Mutating a helical minibinder against a gammaproteobacterial orphan protein

The binder covered one face of a long helix in its target, an orphan protein from Gammaproteobacteria. That face offered a hydrophobic stripe edged with charged residues, and the site continued onto a neighboring helix. All structures and changes in binding described here were computed, and none was measured.

Target sequence: MKSYNTIAERIEILQSRIEAYKDEIEVLKAEPKSDNERIIFKFIETGSTGKTKDYVRGLGIKSSRDSLYSSGDVTKLIKDGATDISPALLEIARVLASARNKNGPSC

Starting binder: GHDDDDAEEELEELLDELEELLDDLGELLKRVIAKMRRRNAHADGDDDDDDDDDDDDEDEYAELVAELEEKLAEADKAMAEILEAAAALDDDDD

Predicted structure:
């Protein structure tokens, strides 16, 4: 179902999609450059905040509240982002997180 | 009134084709993510909760990345053609 108003708006929307895919492909080819990126990449790998937090704990990384990293901390990182995470990588994680949360109807 | 402007109909068709290409990209991207999961588990940290990846996909990673890049190039080309067609249609029509 398309909500385009004009051809010009369709062009802009599709052009934005092209640019987003370009960025996503590039970050999937690259290696993570920071601990936050490693955390995000691990979530993409596992699809599980629980497994991701176990990985982070094995690295000795603490949450921003100076406590053991939790599944909620992984979710918060995906939601809030960080300056040392490539935006395209973060978007991939967000799409994956949304898909997992909506596996079944919740209403 | 469908013989007003054939160029606008062609432009709509080009846009539809581009949208299909981008939908294909989305599906391929999901497959690349699944392959990346297996590649990063080489060393040791194998996880239980993997996607359903049944086989023949294991050697596809390089082919999927190449296919993604190819489809992205096709999308760039299609967009460039769309922009040229839109510019050629630019008369006083709003």
């Amino acid at each position: 179902m398309k909500s385009y108003n004009t051809i010009a708006e369709r062009i802009e929307i599709l052009q934005s999609r092209i640019e987003a895919y370009k960025d996503e492909i590039e970050v999937l080819k690259a290696e993570p450059k920071s601990d936050n990126e490693r955390i995000i990449f691990k979530f993409i790998e596992t699809g599980s905040t629980g497994k991701t937090k176990d990985y982070v704990r094995g690295l000795g990384i603490k949450s921003s509240r100076d406590s053991l990293y939790s599944s909620g901390d992984v979710t918060k990182l995906i939601k809030d982002g960080a300056t040392d995470i490539s935006p395209a990588l973060l978007e991939i994680a967000r799409v994956l997180a949304s898909a997992r949360n909506k596996n079944g109807p919740s209403c | 009134g469908h013989d007003d402007d054939d160029a606008e109909e062609e432009l709509e068709e080009l846009l539809d084709e581009l949208e299909e290409l981008l939908d294909d990209l989305g599906e391929l991207l999901k497959r690349v993510i699944a392959k990346m999961r297996r590649r990063n588990a080489h060393a040791d940290g194998d996880d239980d909760d993997d996607d359903d990846d049944d086989d023949d996909d294991e050697d596809e990673y390089a082919e999927l990345v190449a296919e993604l890049e190819e489809k992205l190039a096709e999308a760039d080309k299609a967009m460039a053609e769309i922009l040229e067609a839109a510019a050629a249609l630019d008369d006083d029509d709003d």

The 94-residue binder laid two helices along the stripe. Each mutant was made from the working design, the best so far, and compared with it.

With aspartate 3 to glutamate, the modelled complex seemed about as tightly bound. Neither side chain kept any steady contact with the target, and the mutation was dropped.

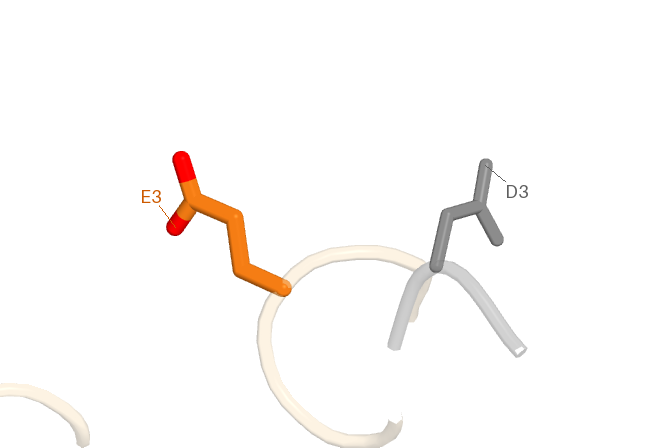
Aspartate 3 (gray) to glutamate (orange), with the old binder laid onto the new pose and no target residue (blue elsewhere) near enough to draw. These views use one predicted model apiece and draw its polar contacts as dashes; the description keeps to bonds found in a majority of the models.

Arginine 31 to glutamine with valine 65 to methionine was flagged for a predicted affinity gain. Position 31 stayed off the interface, while Met65, on the second helix, lay against target Lys29 as valine had. Contacts shifted elsewhere without clearly explaining the gain. This became the working design.

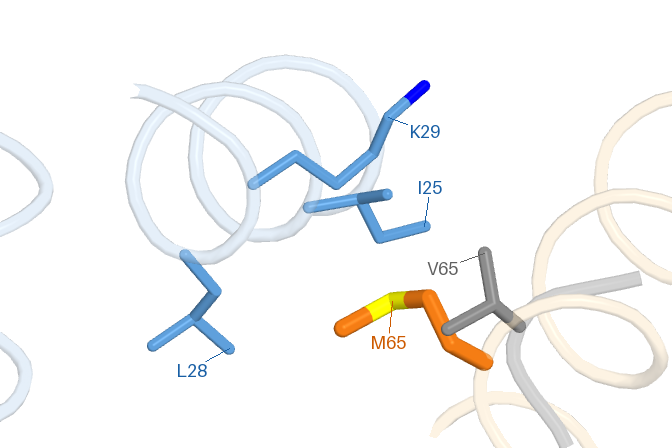
Valine 65 to methionine, with target Ile25, Leu28 and Lys29.

In a word, the prediction for leucine 64 to tyrosine with isoleucine 82 to valine was neutral. Position 64 made no lasting contact, and the shorter Val82 still reached target Ile11. Neither was kept.

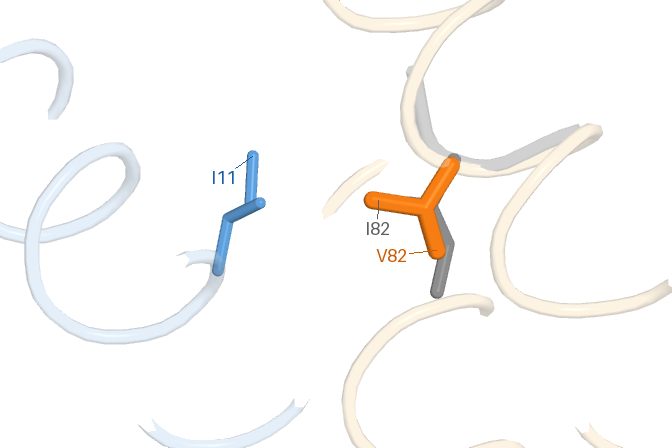
Isoleucine 82 to valine, with target Ile11.

With glutamate 19 to alanine and alanine 86 to aspartate, predicted binding hardly changed. Position 19 lost its salt bridge to target Arg10, while Asp86 settled against target Ile11. The binder's Asp16 also paired with Arg10, perhaps making Glu19 dispensable. The working design stood.

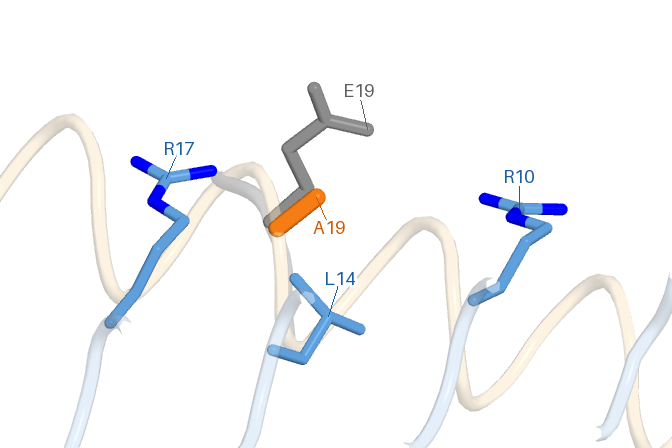
Glutamate 19 to alanine, with target Arg10, Leu14 and Arg17.

Leucine 22 to valine with aspartate 23 to tyrosine registered little change in computed affinity. Val22 still met target Leu14, Arg17, Ile18 and Tyr21, while Tyr23 gave up a salt bridge to Arg17. New packing elsewhere may have compensated. Both were set aside.

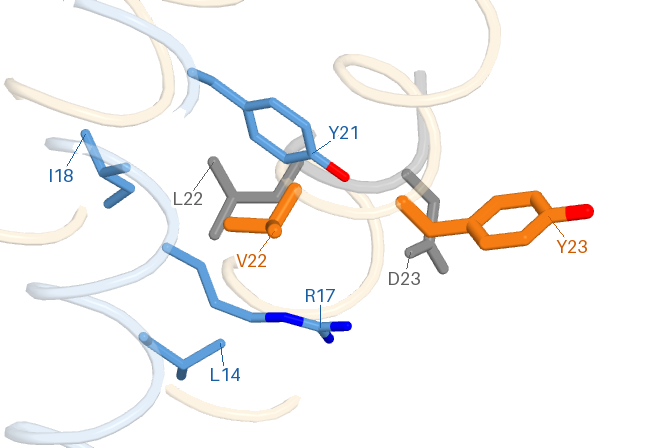
Leucine 22 to valine and aspartate 23 to tyrosine, with target Leu14, Arg17, Ile18 and Tyr21.

For asparagine 40 to serine, the computed verdict was neutral. The shorter side chain only grazed target Glu45, suggesting that asparagine's closer contact contributed little. Asn40 stayed.

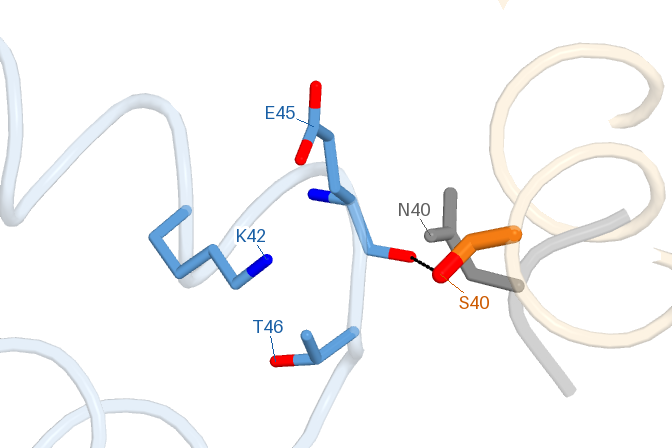
Asparagine 40 to serine, with target Lys42, Glu45 and Thr46.

With leucine 29 to tyrosine and methionine 65 to histidine, the modelled complex seemed more loosely bound. Tyr29 added a hydrogen bond to target Glu24 and His65 reached target Leu28, but the binder's Leu22 lost its packing against target Tyr21. The polar rings may have fitted less well than the greasy chains they replaced. Both were rejected.

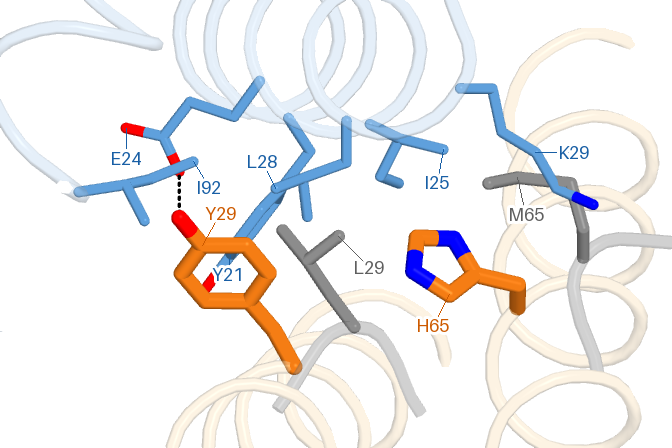
Leucine 29 to tyrosine and methionine 65 to histidine, with target Tyr21, Glu24, Leu28 and Lys29.

Leucine 18 to valine with alanine 75 to glutamine was flagged for a predicted affinity loss. The binder's Val18 no longer reached target Ile18, while position 75 now set a polar side chain against that residue. Poorer hydrophobic cover was a plausible cause, and the mutant was discarded.

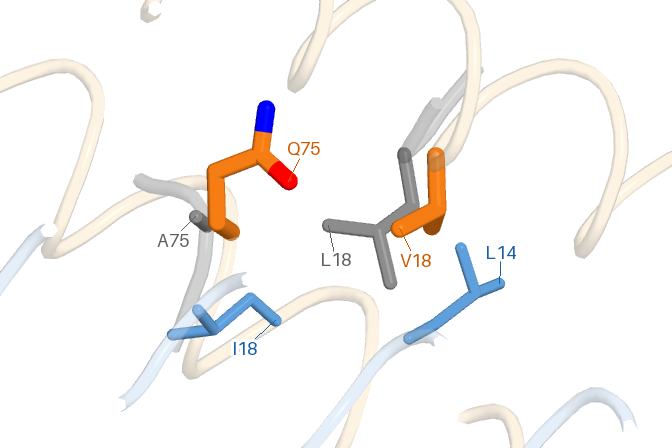
Leucine 18 to valine and alanine 75 to glutamine, with target Leu14 and Ile18.

The prediction for leucine 25 to phenylalanine with leucine 72 to phenylalanine came down to one word: worse. Phe25 added target Ile25 and Phe72 added target Ile18, yet the binder's Leu29 and Ala75 lost contacts along the stripe. The rings may have crowded their neighbors, and both leucines stayed.

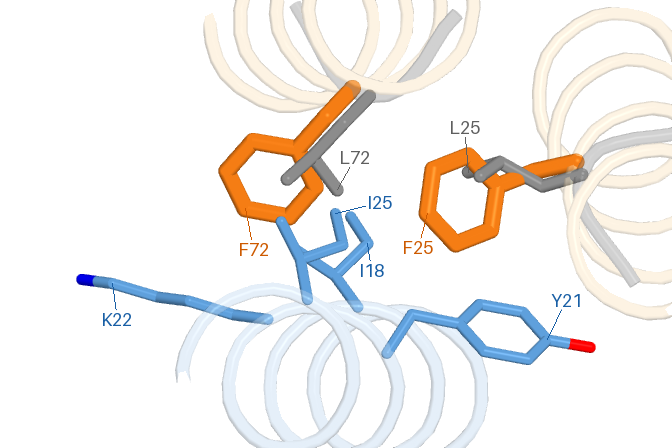
Leucines 25 and 72 to phenylalanine, with target Ile18, Tyr21, Lys22 and Ile25.

With leucine 25 to valine and arginine 37 to glutamine, the modelled complex seemed more tightly bound. Val25 still touched target Tyr21. Arg37 had sat near the like charge of target Arg100, whereas neutral Gln37 hydrogen-bonded to the backbone of target Ile44 and rested against Glu45 and Thr46. That exchange plausibly helped, though neither mutation was tested alone. Both were carried forward.

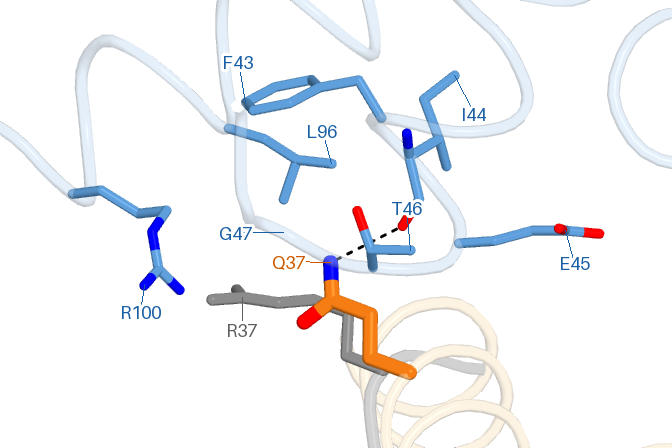
Arginine 37 to glutamine, with target Ile44, Glu45, Thr46 and Arg100.

Glutamate 19 to methionine, glutamine 37 to lysine and leucine 83 to glutamate together drew a flag for a large predicted affinity loss. Met19 lost the bridge to target Arg10, and Glu83 only brushed target Gln15. Lys37 abandoned the backbone hydrogen bond and lay against target Leu96 and Ala99. Since losing Glu19 had been tolerated before, lysine was the likelier cause. None was kept.

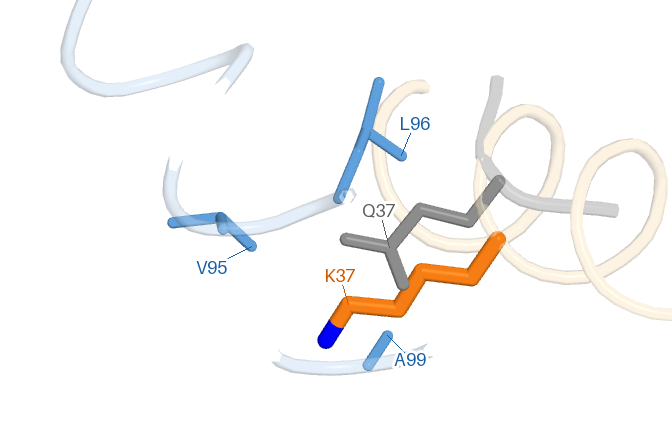
Glutamine 37 to lysine, with the old binder laid onto the new pose beside target Val95, Leu96 and Ala99.

Glutamate 12 to leucine was, in a word, neutral in the prediction. It traded a glancing contact with target Arg10 for packing against Ile7, apparently worth little at this end of the stripe. Glu12 remained.

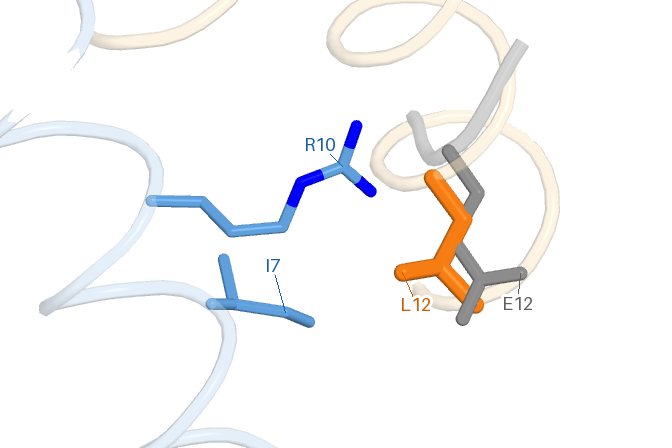
Glutamate 12 to leucine, with target Ile7 and Arg10.

With methionine 36 to valine and asparagine 40 to aspartate, the modelled complex seemed far more loosely bound. Both positions left target Glu45 for Arg100, and the binder's Gln37 lost its backbone hydrogen bond. Valine's shorter reach, or repulsion between Asp40 and target Glu45, may have displaced this end of the helix. The mutant was rejected.

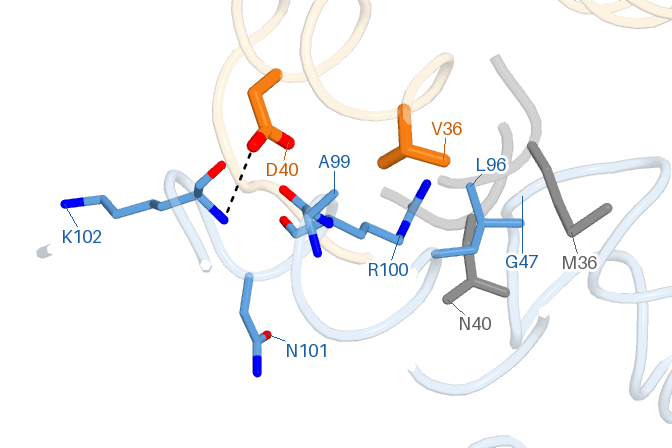
Methionine 36 to valine and asparagine 40 to aspartate, with the old binder laid onto the new pose beside target Leu96 and Arg100.

Lysine 35 to alanine was flagged for a computed affinity gain. Neither residue steadily touched the target, though the binder's neighboring Met36 moved from target Glu45 to Leu28. The effect was presumably indirect, perhaps through alanine's preference for helices. Ala35 joined the working design.

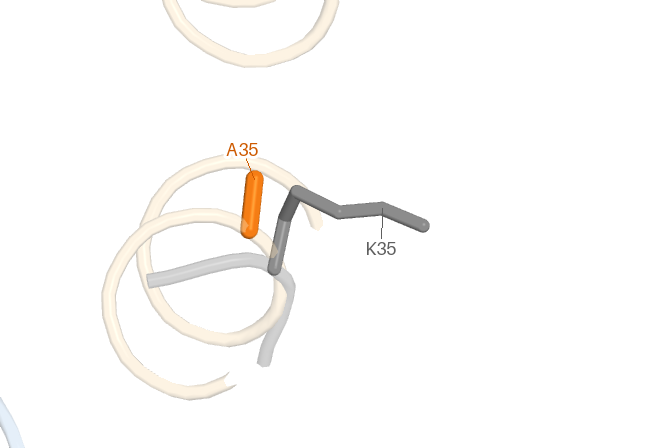
Lysine 35 to alanine, with no target residue near enough to draw.

Neutral summed up the prediction for glutamate 8 to aspartate with leucine 11 to isoleucine. Both conservative replacements preserved contact with target Ile7, and neither was adopted.

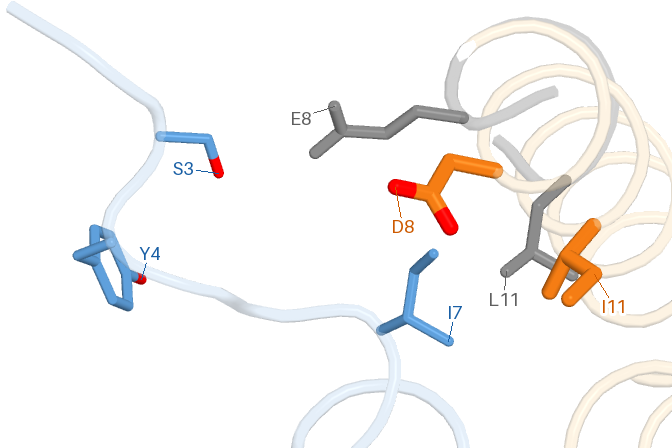
Glutamate 8 to aspartate and leucine 11 to isoleucine, with target Ser3, Tyr4 and Ile7.

With glycine 1 to serine, aspartate 76 to glutamate and lysine 77 to arginine, predicted binding tightened. Positions 1 and 77 had no stable target contact. Glu76 kept the salt bridge to target Lys22 and, being one carbon longer, also packed against Lys22 and Ile18. That was a likely but unisolated explanation. All three were carried forward.

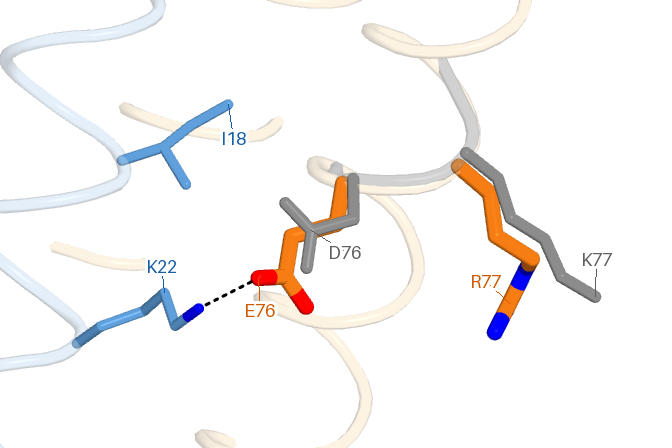
Aspartate 76 to glutamate and lysine 77 to arginine, with target Ile18 and Lys22.

Glutamate 8 to serine, leucine 22 to phenylalanine and isoleucine 33 to tryptophan were flagged for a large loss of predicted affinity. Ser8 nearly let go of target Ile7, Phe22 kept leucine's partners, and Trp33 pressed on target Leu28, Ile44 and Ile92 while hydrogen-bonding to Glu24. The binder's Asp23, Met36 and Leu72 all lost contacts, suggesting that the bulky rings disturbed the fit. The working design stood.

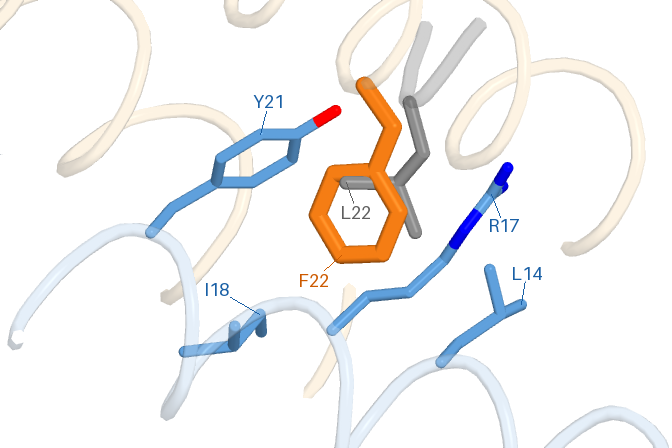
Leucine 22 to phenylalanine, with target Leu14, Arg17, Ile18 and Tyr21.

For asparagine 40 to serine with aspartate 93 to asparagine, the one-word prediction was neutral. Ser40 held the contact with target Glu45, and position 93, in the binder's tail, stayed off the interface. Neither was retained.

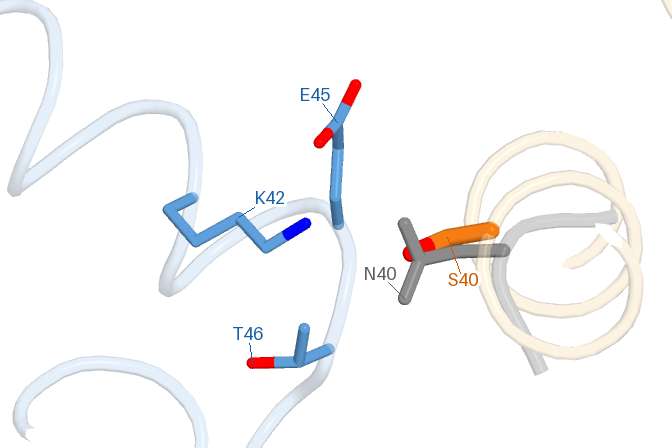
Asparagine 40 to serine, with target Lys42, Glu45 and Thr46.

The best design, predicted to be far better than the start and modelled with a confident interface, carried Ser1, Val25, Gln31, Ala35, Gln37, Met65, Glu76 and Arg77.

Final binder: SHDDDDAEEELEELLDELEELLDDVGELLKQVIAAMQRRNAHADGDDDDDDDDDDDDEDEYAELMAELEEKLAEAERAMAEILEAAAALDDDDD

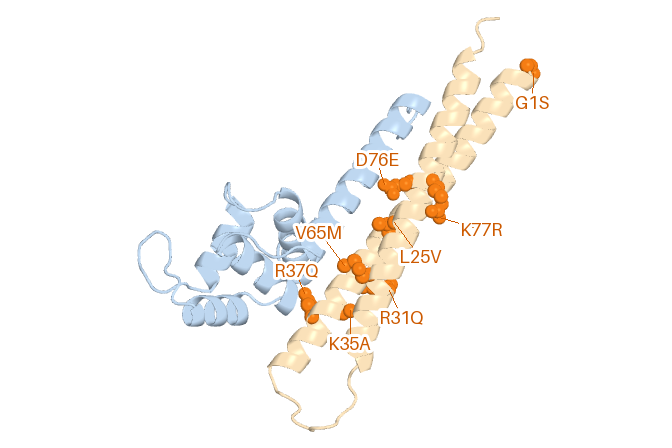
The final complex, with the target pale blue, the binder pale orange and the mutated side chains as orange spheres.

The predictions favored aliphatic side chains along the target's stripe from Ile7 to Ile25, supplied by binder leucines 11, 15, 18, 22, 29, 68 and 72, with Val25, Met79 and Ile82. Acidic binder residues 16, 19, 23, 69 and 76 matched the basic edges, although the bridges from 19 and 23 appeared dispensable. The favored combinations placed the longer glutamate at 76 beside target Lys22, and methionine at 65 against target Lys29.

Near the end of the binder's first helix, the predictions favored alanine at 35, a long flexible methionine at 36 and a neutral glutamine at 37 that could bond to the backbone of target Ile44. They disfavored mutants with rings at 22, 25, 29, 33, 65 or 72, valine at 18 or 36, glutamine at 75, positive charge at 37 or negative charge at 40. Each of those cautions came from combined mutations, so none was established for a single position.